# A minibinder against Ligilactobacillus L-serine ammonia-lyase

Target sequence: MNEKYSSIFDIVGPVMIGPSSSHTAGAVLLGQEASKLLETRPQKITIDYYESFAKTHAGHGTDFAIVAGVLKMAMYDPHLPESLELVEQLGVELEINELKSPSPIDHPNTATITLTDGRKKAALCGCSIGGGKIEIKRLMFGSHQLELLGSLPILLFSCSSESLLLVLKELTENDVVVTAQNFCKLNENKNLYALSLQKTLAGNLVNNILKYCDNLVCL

Starting binder sequence: VILQILFHFPEAKSRAEARRLAMRKVADFIELYRRKGFNVTPRYLVERNENGSWVVLAILDVRR

Computed backbone of the complex, before any changes:
Amino acid sequence: MNEKYSSIFDIVGPVMIGPSSSHTAGAVLLGQEASKLLETRPQKITIDYYESFAKTHAGHGTDFAIVAGVLKMAMYDPHLPESLELVEQLGVELEINELKSPSPIDHPNTATITLTDGRKKAALCGCSIGGGKIEIKRLMFGSHQLELLGSLPILLFSCSSESLLLVLKELTENDVVVTAQNFCKLNENKNLYALSLQKTLAGNLVNNILKYCDNLVCL
Amino acid sequence: VILQILFHFPEAKSRAEARRLAMRKVADFIELYRRKGFNVTPRYLVERNENGSWVVLAILDVRR
């Protein structure tokens, strides 16, 4: 039961209330993509803002937008502006920093979102490029880091180098064009791969790829 | 795009054999890409691992 819905809101649905600008919409997306890097709800959210984001985040609702995204709220959820109160109610620690250094990814609307659940720590550095779109240019997992071209979608997974060939064959057989490959070594037998793709994967193809790899995330 | 696949060939007895094994491993994949309309230019870097076995990095330059 959801007593917050009125008759008119029930009819209109997801177009009702959302971010007021295209960069605020990008902030929601950055949070949503960051949330995919952890299997569980974070115990702590750290947001580091650079350049324009560092100067404007409070006045443009960027804080609640990123937090709402991390909490997996939909873009047009009418409760988006309440995300900061919700994170406090859930006992999730929130740290917000305004950094004076230049963007590590050379964009005025840059944020680094770091999530920890007490066991794992993951971070995403990306930017809001306008039009409700984002780029993700850096991913961090513990001491491991990936530098990316930025465009979405990105297929993130770990596997052996030989298993990578099997993943690439599945994509090619299904006419999914890989536009970039980035990777880092996880251990002696496995790498963390990020493949930039021309299009989003169908669910059945995702299931086929899972046969060859671990920790598959579709960004 | 540049695709990189690393192969380990503990059975290989020479640099040349390791290279040939890597070429066989990617042959069908390269042909698949070519059938899909891509130009594929392969290169192979062959090195010896710390344990003395051969490793080959197949570097595939794939362009439409």
């Amino acid at each position: 039961m959801n007593e917050k819905y009125s008759s008119i809101f029930d009819i209109v649905g997801p177009v009702m209330i959302g971010p007021s600008s295209s960069h605020t919409a990008g902030a929601v997306l950055l949070g949503q993509e960051a949330s995919k890097l952890l299997e569980t709800r974070p115990q702590k959210i750290t947001i580091d803002y650079y350049e324009s984001f560092a100067k404007t985040h409070a006045g443009h609702g960027t804080d609640f937008a990123i937090v709402a995204g991390v909490l997996k709220m939909a873009m047009y959820d009418p409760h988006l502006p309440e995300s900061l109160e919700l994170v406090e109610q859930l006992g999730v620690e929130l740290e917000i920093n305004e950094l004076k250094s230049p963007s590590p990814i050379d964009h005025p609307n840059t944020a680094t979102i770091t999530l920890t659940d007490g066991r794992k720590k993951a971070a995403l550095c990306g930017c809001s490029i306008g039009g409700g779109k984002i780029e993700i240019k850096r991913l961090m997992f513990g001491s491991h880091q990936l530098e990316l071209l930025g465009s979405l979608p990105i297929l993130l997974f770990s596997c052996s180098s030989e298993s990578l060939l099997l993943v690439l064959k599945e994509l090619t057989e299904n006419d999914v064009v890989v536009t970039a490959q980035n990777f880092c070594k996880l251990n002696e037998n496995k790498n963390l791969y990020a493949l930039s793709l021309q299009k989003t994967l169908a669910g059945n193809l995702v299931n086929n790829i899972l046969k060859y790899c671990d920790n598959l995330v579709c960004l | 795009v540049i695709l990189q696949i690393l192969f380990h060939f503990p059975e290989a007895k020479s640099r040349a054999e390791a290279r040939r094994l890597a070429m066989r491993k990617v042959a069908d994949f390269i042909e698949l890409y070519r059938r899909k309309g891509f130009n594929v230019t392969p290169r192979y870097l062959v090195e010896r691992n710390e344990n003395g076995s051969w490793v080959v990095l197949a570097i595939l330059d794939v362009r439409r």

All structures and binding effects described here were computed, and none was measured.

## The binder's helix and first strand

The substitution of binder Tyr33 to Gln was predicted to destabilize the complex severely. In the parent, this helix residue lay against target Thr172 and formed a hydrogen bond with it. The variant could not be placed reliably on the target, so its contacts were unknown. Glutamine can also form hydrogen bonds, but it may have lacked the reach and broad packing surface of the ring.

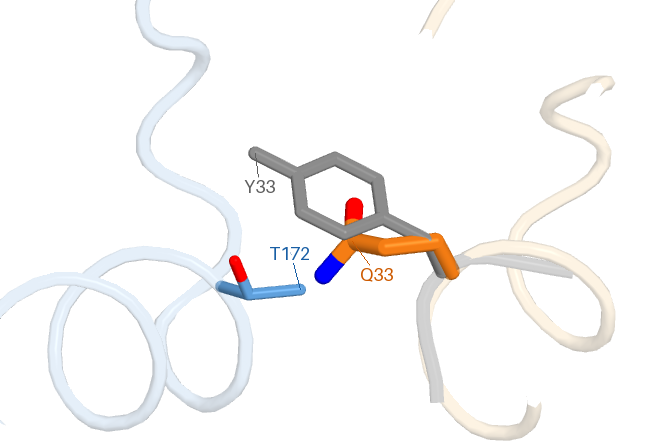
Binder Tyr33 (gray) to Gln (orange) beside target Thr172 (blue), with the variant superimposed on the parent's pose. Each close-up shows one of several predicted models, with close polar atoms joined by dashes; a bond that most other predictions lack is treated as absent in the text.

Predicted affinity stayed level for Leu6 to Val, in the binder's first strand. Leucine had only grazed target Ser161 and Glu162. The variant gained a backbone hydrogen bond to Ser161, while binder Ile5 lost contact with target Leu168. These changes may have offset each other, and the parent was retained.

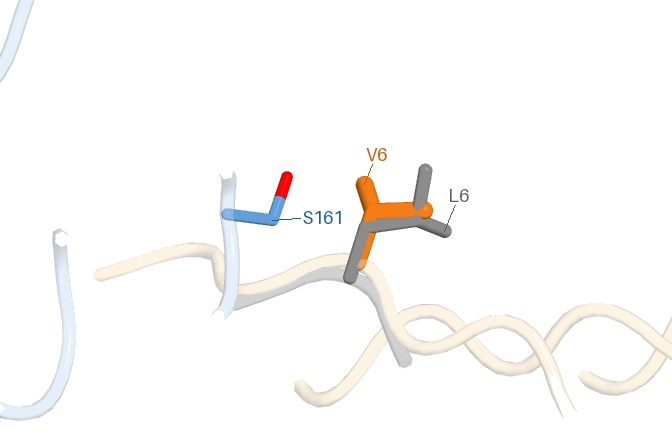
Binder Leu6 to Val, with target Ser161.

After Val1 to Ser, the modelled complex showed impaired binding. At the start of the binder's strand, valine had rested against target Val178, Thr179 and Ala180. Serine packed against Thr179 alone and formed a hydrogen bond to the backbone of Val178. That bond apparently did not repay the loss of nonpolar contact.

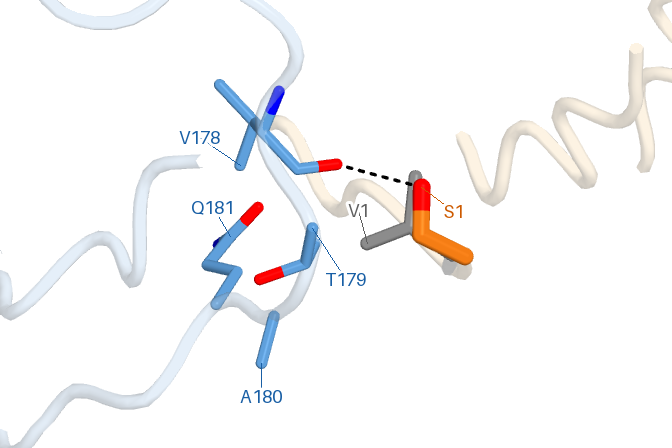
Binder Val1 to Ser, with target Val178, Thr179, Ala180 and Gln181.

A second variant at this position, Val1 to Met, was computed to be destabilizing. Methionine kept target Val178 and Thr179 but missed Ala180, and binder Ile5 parted from target Leu168. Together with the serine result, this suggested that the site favored valine's compact, branched shape as well as its hydrophobicity.

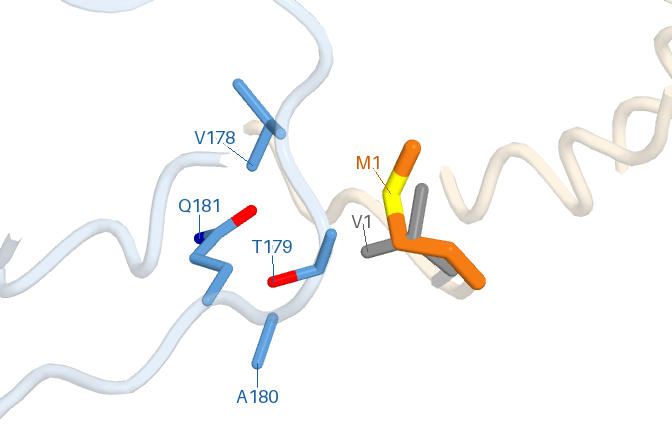
Binder Val1 to Met, with target Val178, Thr179, Ala180 and Gln181.

Back on the binder's helix, Tyr33 to His weakened the predicted complex, though less than glutamine had. Histidine preserved both the hydrogen bond and the packing with target Thr172, so the contacts alone did not explain the loss. The order of the three residues was consistent with a preference for an aromatic ring, especially the larger one.

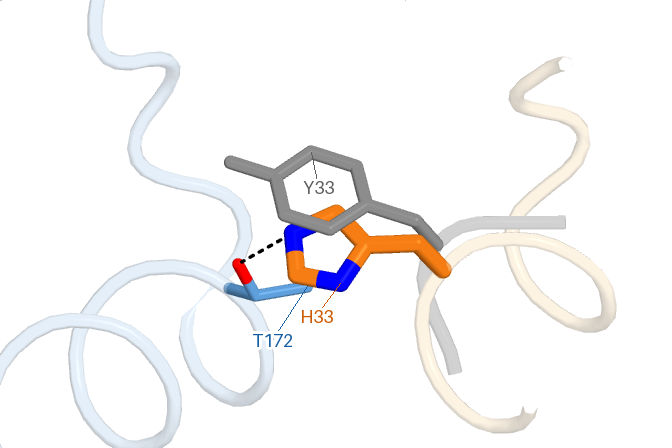
Binder Tyr33 to His, with target Thr172.

## Around target Ser161 and the adjoining helix

Predicted affinity fell sharply with Phe7 to Tyr. In the parent, this strand residue had lain against Glu162 and Leu165 of the target helix, whereas tyrosine met Ser161 instead. Binder Leu3 and Ile5 both lost target Leu168, while Ile5 picked up Ser161 and binder Lys25 reached Glu162. The added hydroxyl, which is costly to bury without a partner, may have forced the ring away from Leu165.

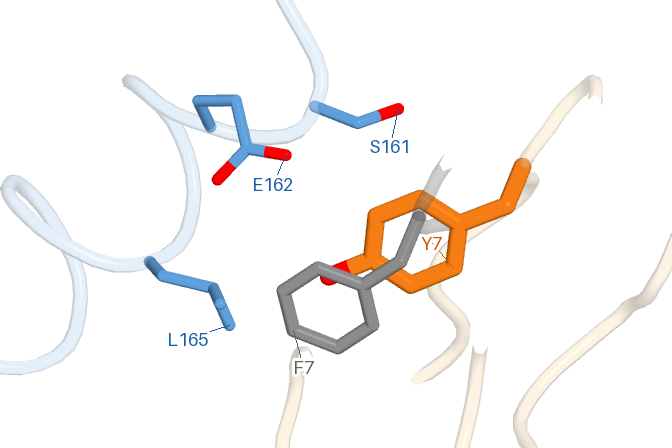
Binder Phe7 to Tyr, with target Ser161, Glu162 and Leu165.

Following Leu6 to Pro, the modelled complex showed improved binding, and this variant became the parent. Where leucine had made little contact, proline packed against target Phe183 and formed a backbone hydrogen bond to Ser161. Binder Ile5 and Phe7 also gained contact with Ser161, although Leu3 and Ile5 lost target Leu168 and Phe7 lost Glu162.

Proline has no amide hydrogen, so it would have accepted the bond through its carbonyl. Because valine had also bonded to Ser161 without benefit, the gain more plausibly came from the contact with Phe183 or from the ring's restraint of the backbone.

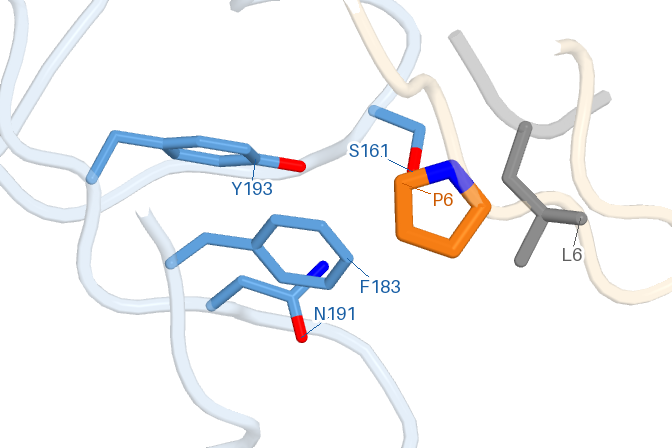
Binder Leu6 to Pro, with target Ser161, Phe183, Asn191 and Tyr193.

The helix variant Leu32 to Arg was computed to be destabilizing. In the new parent, leucine spanned target Lys169, Thr172 and Glu173. Arginine formed a salt bridge with Glu173 and still touched Lys169, but it lost Thr172 and brought its positive charge close to the lysine's. Repulsion and reduced packing probably outweighed the new ion pair.

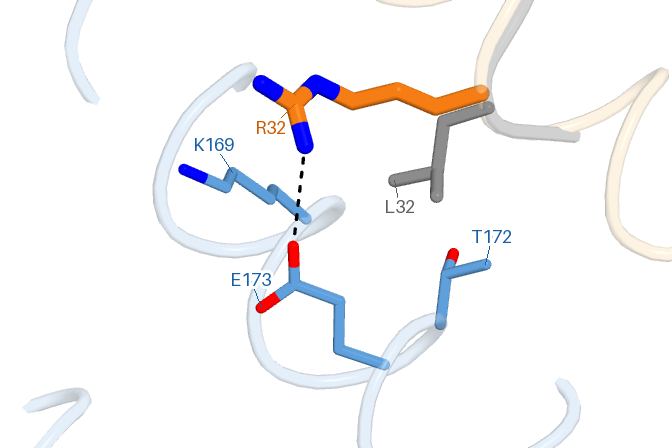
Binder Leu32 to Arg, with target Lys169, Thr172 and Glu173.

## The middle and end of the first strand

The substitution of Ile5 to Asn made the predicted complex less stable. Isoleucine had contacted target Ser161, Leu164 and Leu165. Asparagine formed hydrogen bonds to Ser161, including its backbone, and to target Tyr193, but gave up Leu165. Elsewhere, binder Phe7 and Lys25 gained target Glu162, while target Thr172 lost its hydrogen bond with Tyr33 and its packing with Lys36. The new bonds may not have covered the cost of stripping water from an amide.

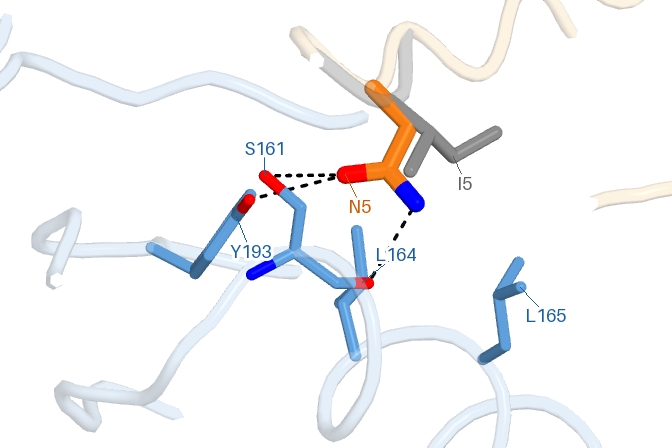
Binder Ile5 to Asn, with target Ser161, Leu164, Leu165 and Tyr193.

Computed affinity was essentially flat for His8 to Leu, and histidine was kept. Both residues only brushed target Glu188, which suggested that this strand position lay at the margin of the interface.

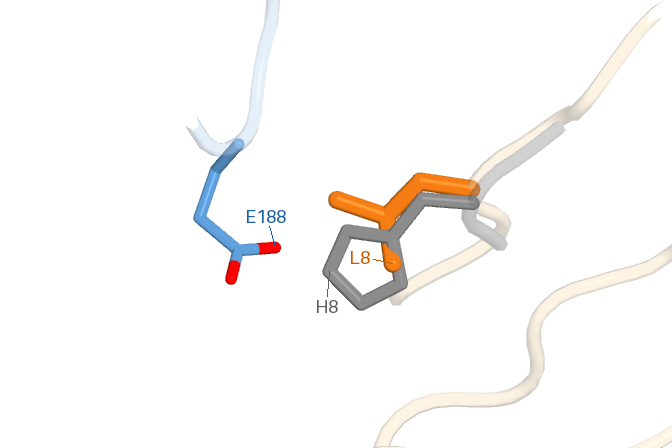
Binder His8 to Leu, with target Glu188.

After Ile5 to Thr, modelled binding was about the same, and isoleucine stayed. Like asparagine, threonine formed hydrogen bonds to target Ser161 and Tyr193, kept Leu164 and lost Leu165, with the same gains at Glu162 and losses at Thr172. In addition, binder Pro6 gained target Asn191, and binder Val26 lost Leu165. Since the two polar variants made such similar contacts, threonine may have fared better because it shares isoleucine's β-branching, which suits a strand.

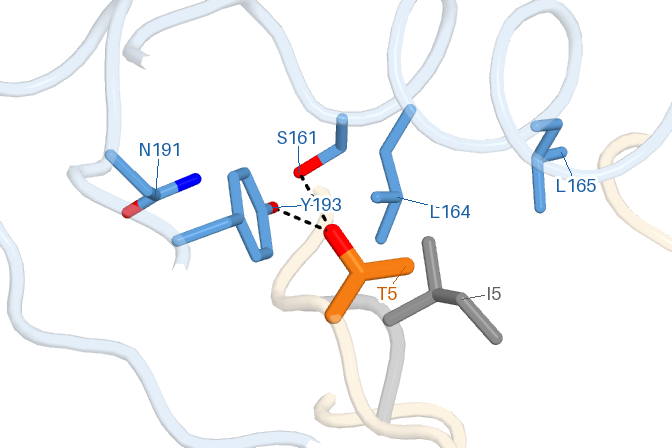
Binder Ile5 to Thr, with target Ser161, Leu164, Leu165, Asn191 and Tyr193.

## Around target Leu168 and the binder's outer positions

Predicted affinity rose with Phe29 to Val, which joined Pro6 in the parent. On the binder's helix, phenylalanine had contacted target Leu165 and Leu168, whereas valine met Leu165 and Lys169. Binder Leu3 regained Leu168, and binder Val26 lost Leu165. The smaller side chain may have allowed the binder's strand and helix to settle together against the target helix.

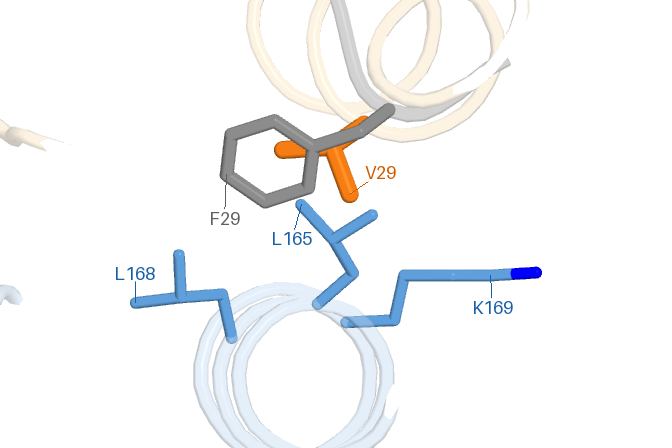
Binder Phe29 to Val, with target Leu165, Leu168 and Lys169.

The strand substitution Leu3 to Ile left the predicted stability of the complex about the same and was not carried forward. Isoleucine contacted target Val178 in place of Leu168, and binder Tyr33 lost its hydrogen bond to target Thr172. One nonpolar contact seemed able to stand in for another.

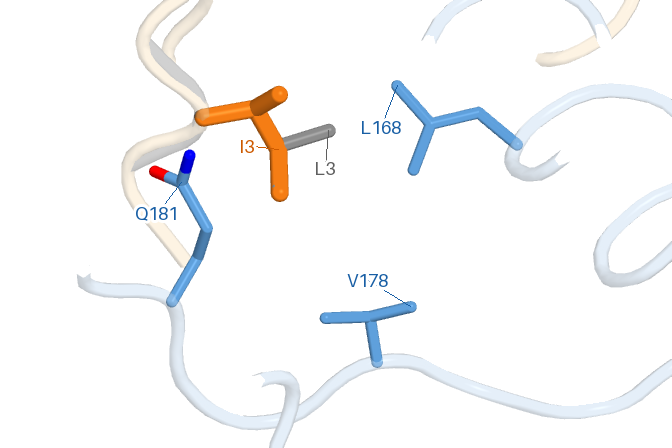
Binder Leu3 to Ile, with target Leu168, Val178 and Gln181.

The variant Ser53 to Asp, in the binder's third strand, was computed to be neutral, and serine was retained. Neither residue made a lasting contact with the target, so the added charge presumably had no partner there.

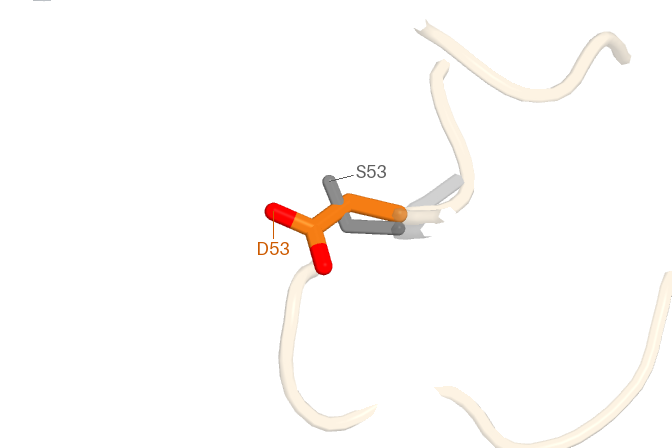
Binder Ser53 to Asp, with no target residue near enough to show.

Following Leu3 to Val, modelled binding was essentially unchanged, and leucine remained. Valine kept the contact with target Leu168, although the hydrogen bond between binder Tyr33 and target Thr172 again disappeared. Position 3 thus appeared to tolerate several branched aliphatic residues. Both variants also suggested that the value of Tyr33 did not rest on its hydrogen bond alone.

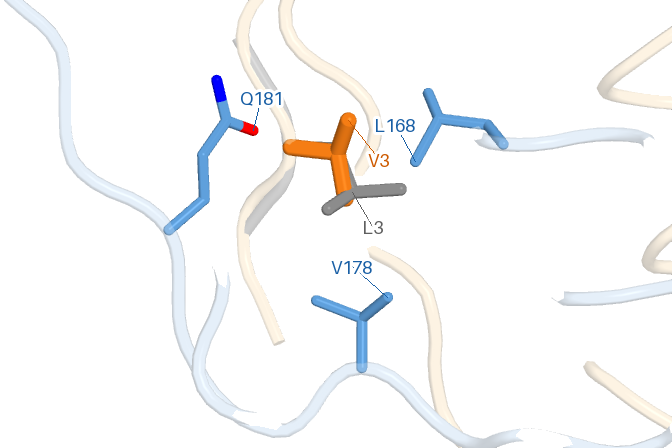
Binder Leu3 to Val, with target Leu168, Val178 and Gln181.

Predicted affinity held steady with Leu21 to Met, which was not adopted. This position on the binder's helix had no persistent contact with the target in either form, which probably accounted for its indifference to the exchange.

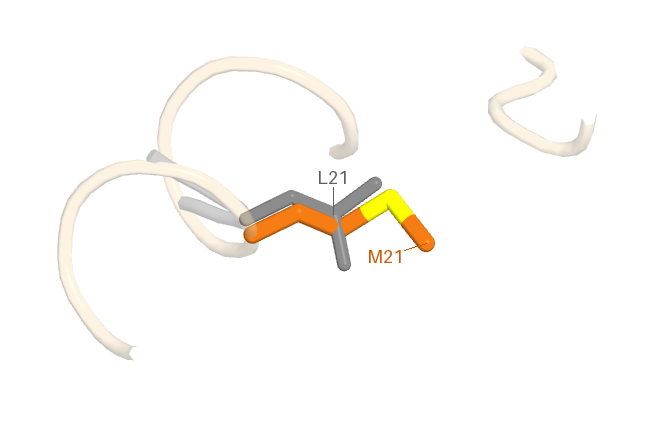
Binder Leu21 to Met, with no target residue near enough to show.

## The assembled interface

The best design carried Leu6 to Pro and Phe29 to Val. It was predicted to bind far better than the starting design, and its interface was modelled with confidence.

Final binder sequence: VILQIPFHFPEAKSRAEARRLAMRKVADVIELYRRKGFNVTPRYLVERNENGSWVVLAILDVRR

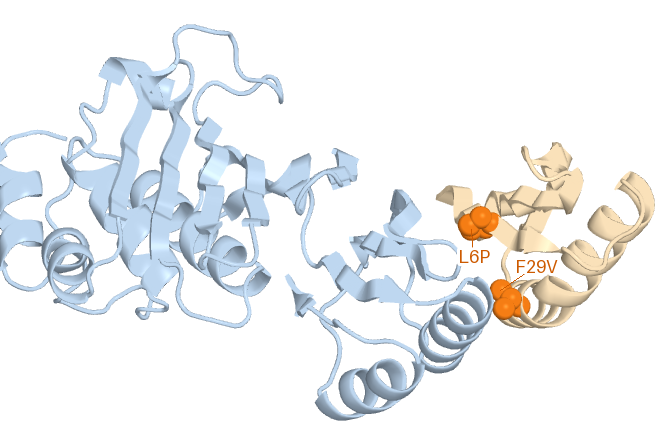
The final complex, with the target in pale blue, the binder in pale orange and the substituted side chains Pro6 and Val29 as orange spheres.

The predictions favored a binder that met this target with a largely nonpolar strand and one face of a helix. Along the strand, they preferred a compact valine at position 1 against target Val178 to Ala180, proline at 6 against Phe183, and phenylalanine at 7 against Leu165. Position 3 accepted leucine, isoleucine or valine, and position 5 accepted the β-branched isoleucine or threonine. Backbone hydrogen bonds linked binder Gln4 and Pro6 to target Gln181 and Ser161, respectively.

On the helix, the predictions favored valine over phenylalanine at 29, beside target Leu165 and Lys169, with leucine at 32 and tyrosine at 33 against Thr172. Binder Lys25 and Lys36 formed flanking salt bridges with target Glu162 and Asp175, though neither lysine was varied. The single substitutions at positions 8, 21 and 53 made little difference.

The changes to avoid, according to the predictions, were above all glutamine at 33 and tyrosine at 7, followed by serine or methionine at 1, asparagine at 5, arginine at 32 and histidine at 33. At these positions, a well-fitted packing surface generally counted for more than an added hydrogen bond or salt bridge.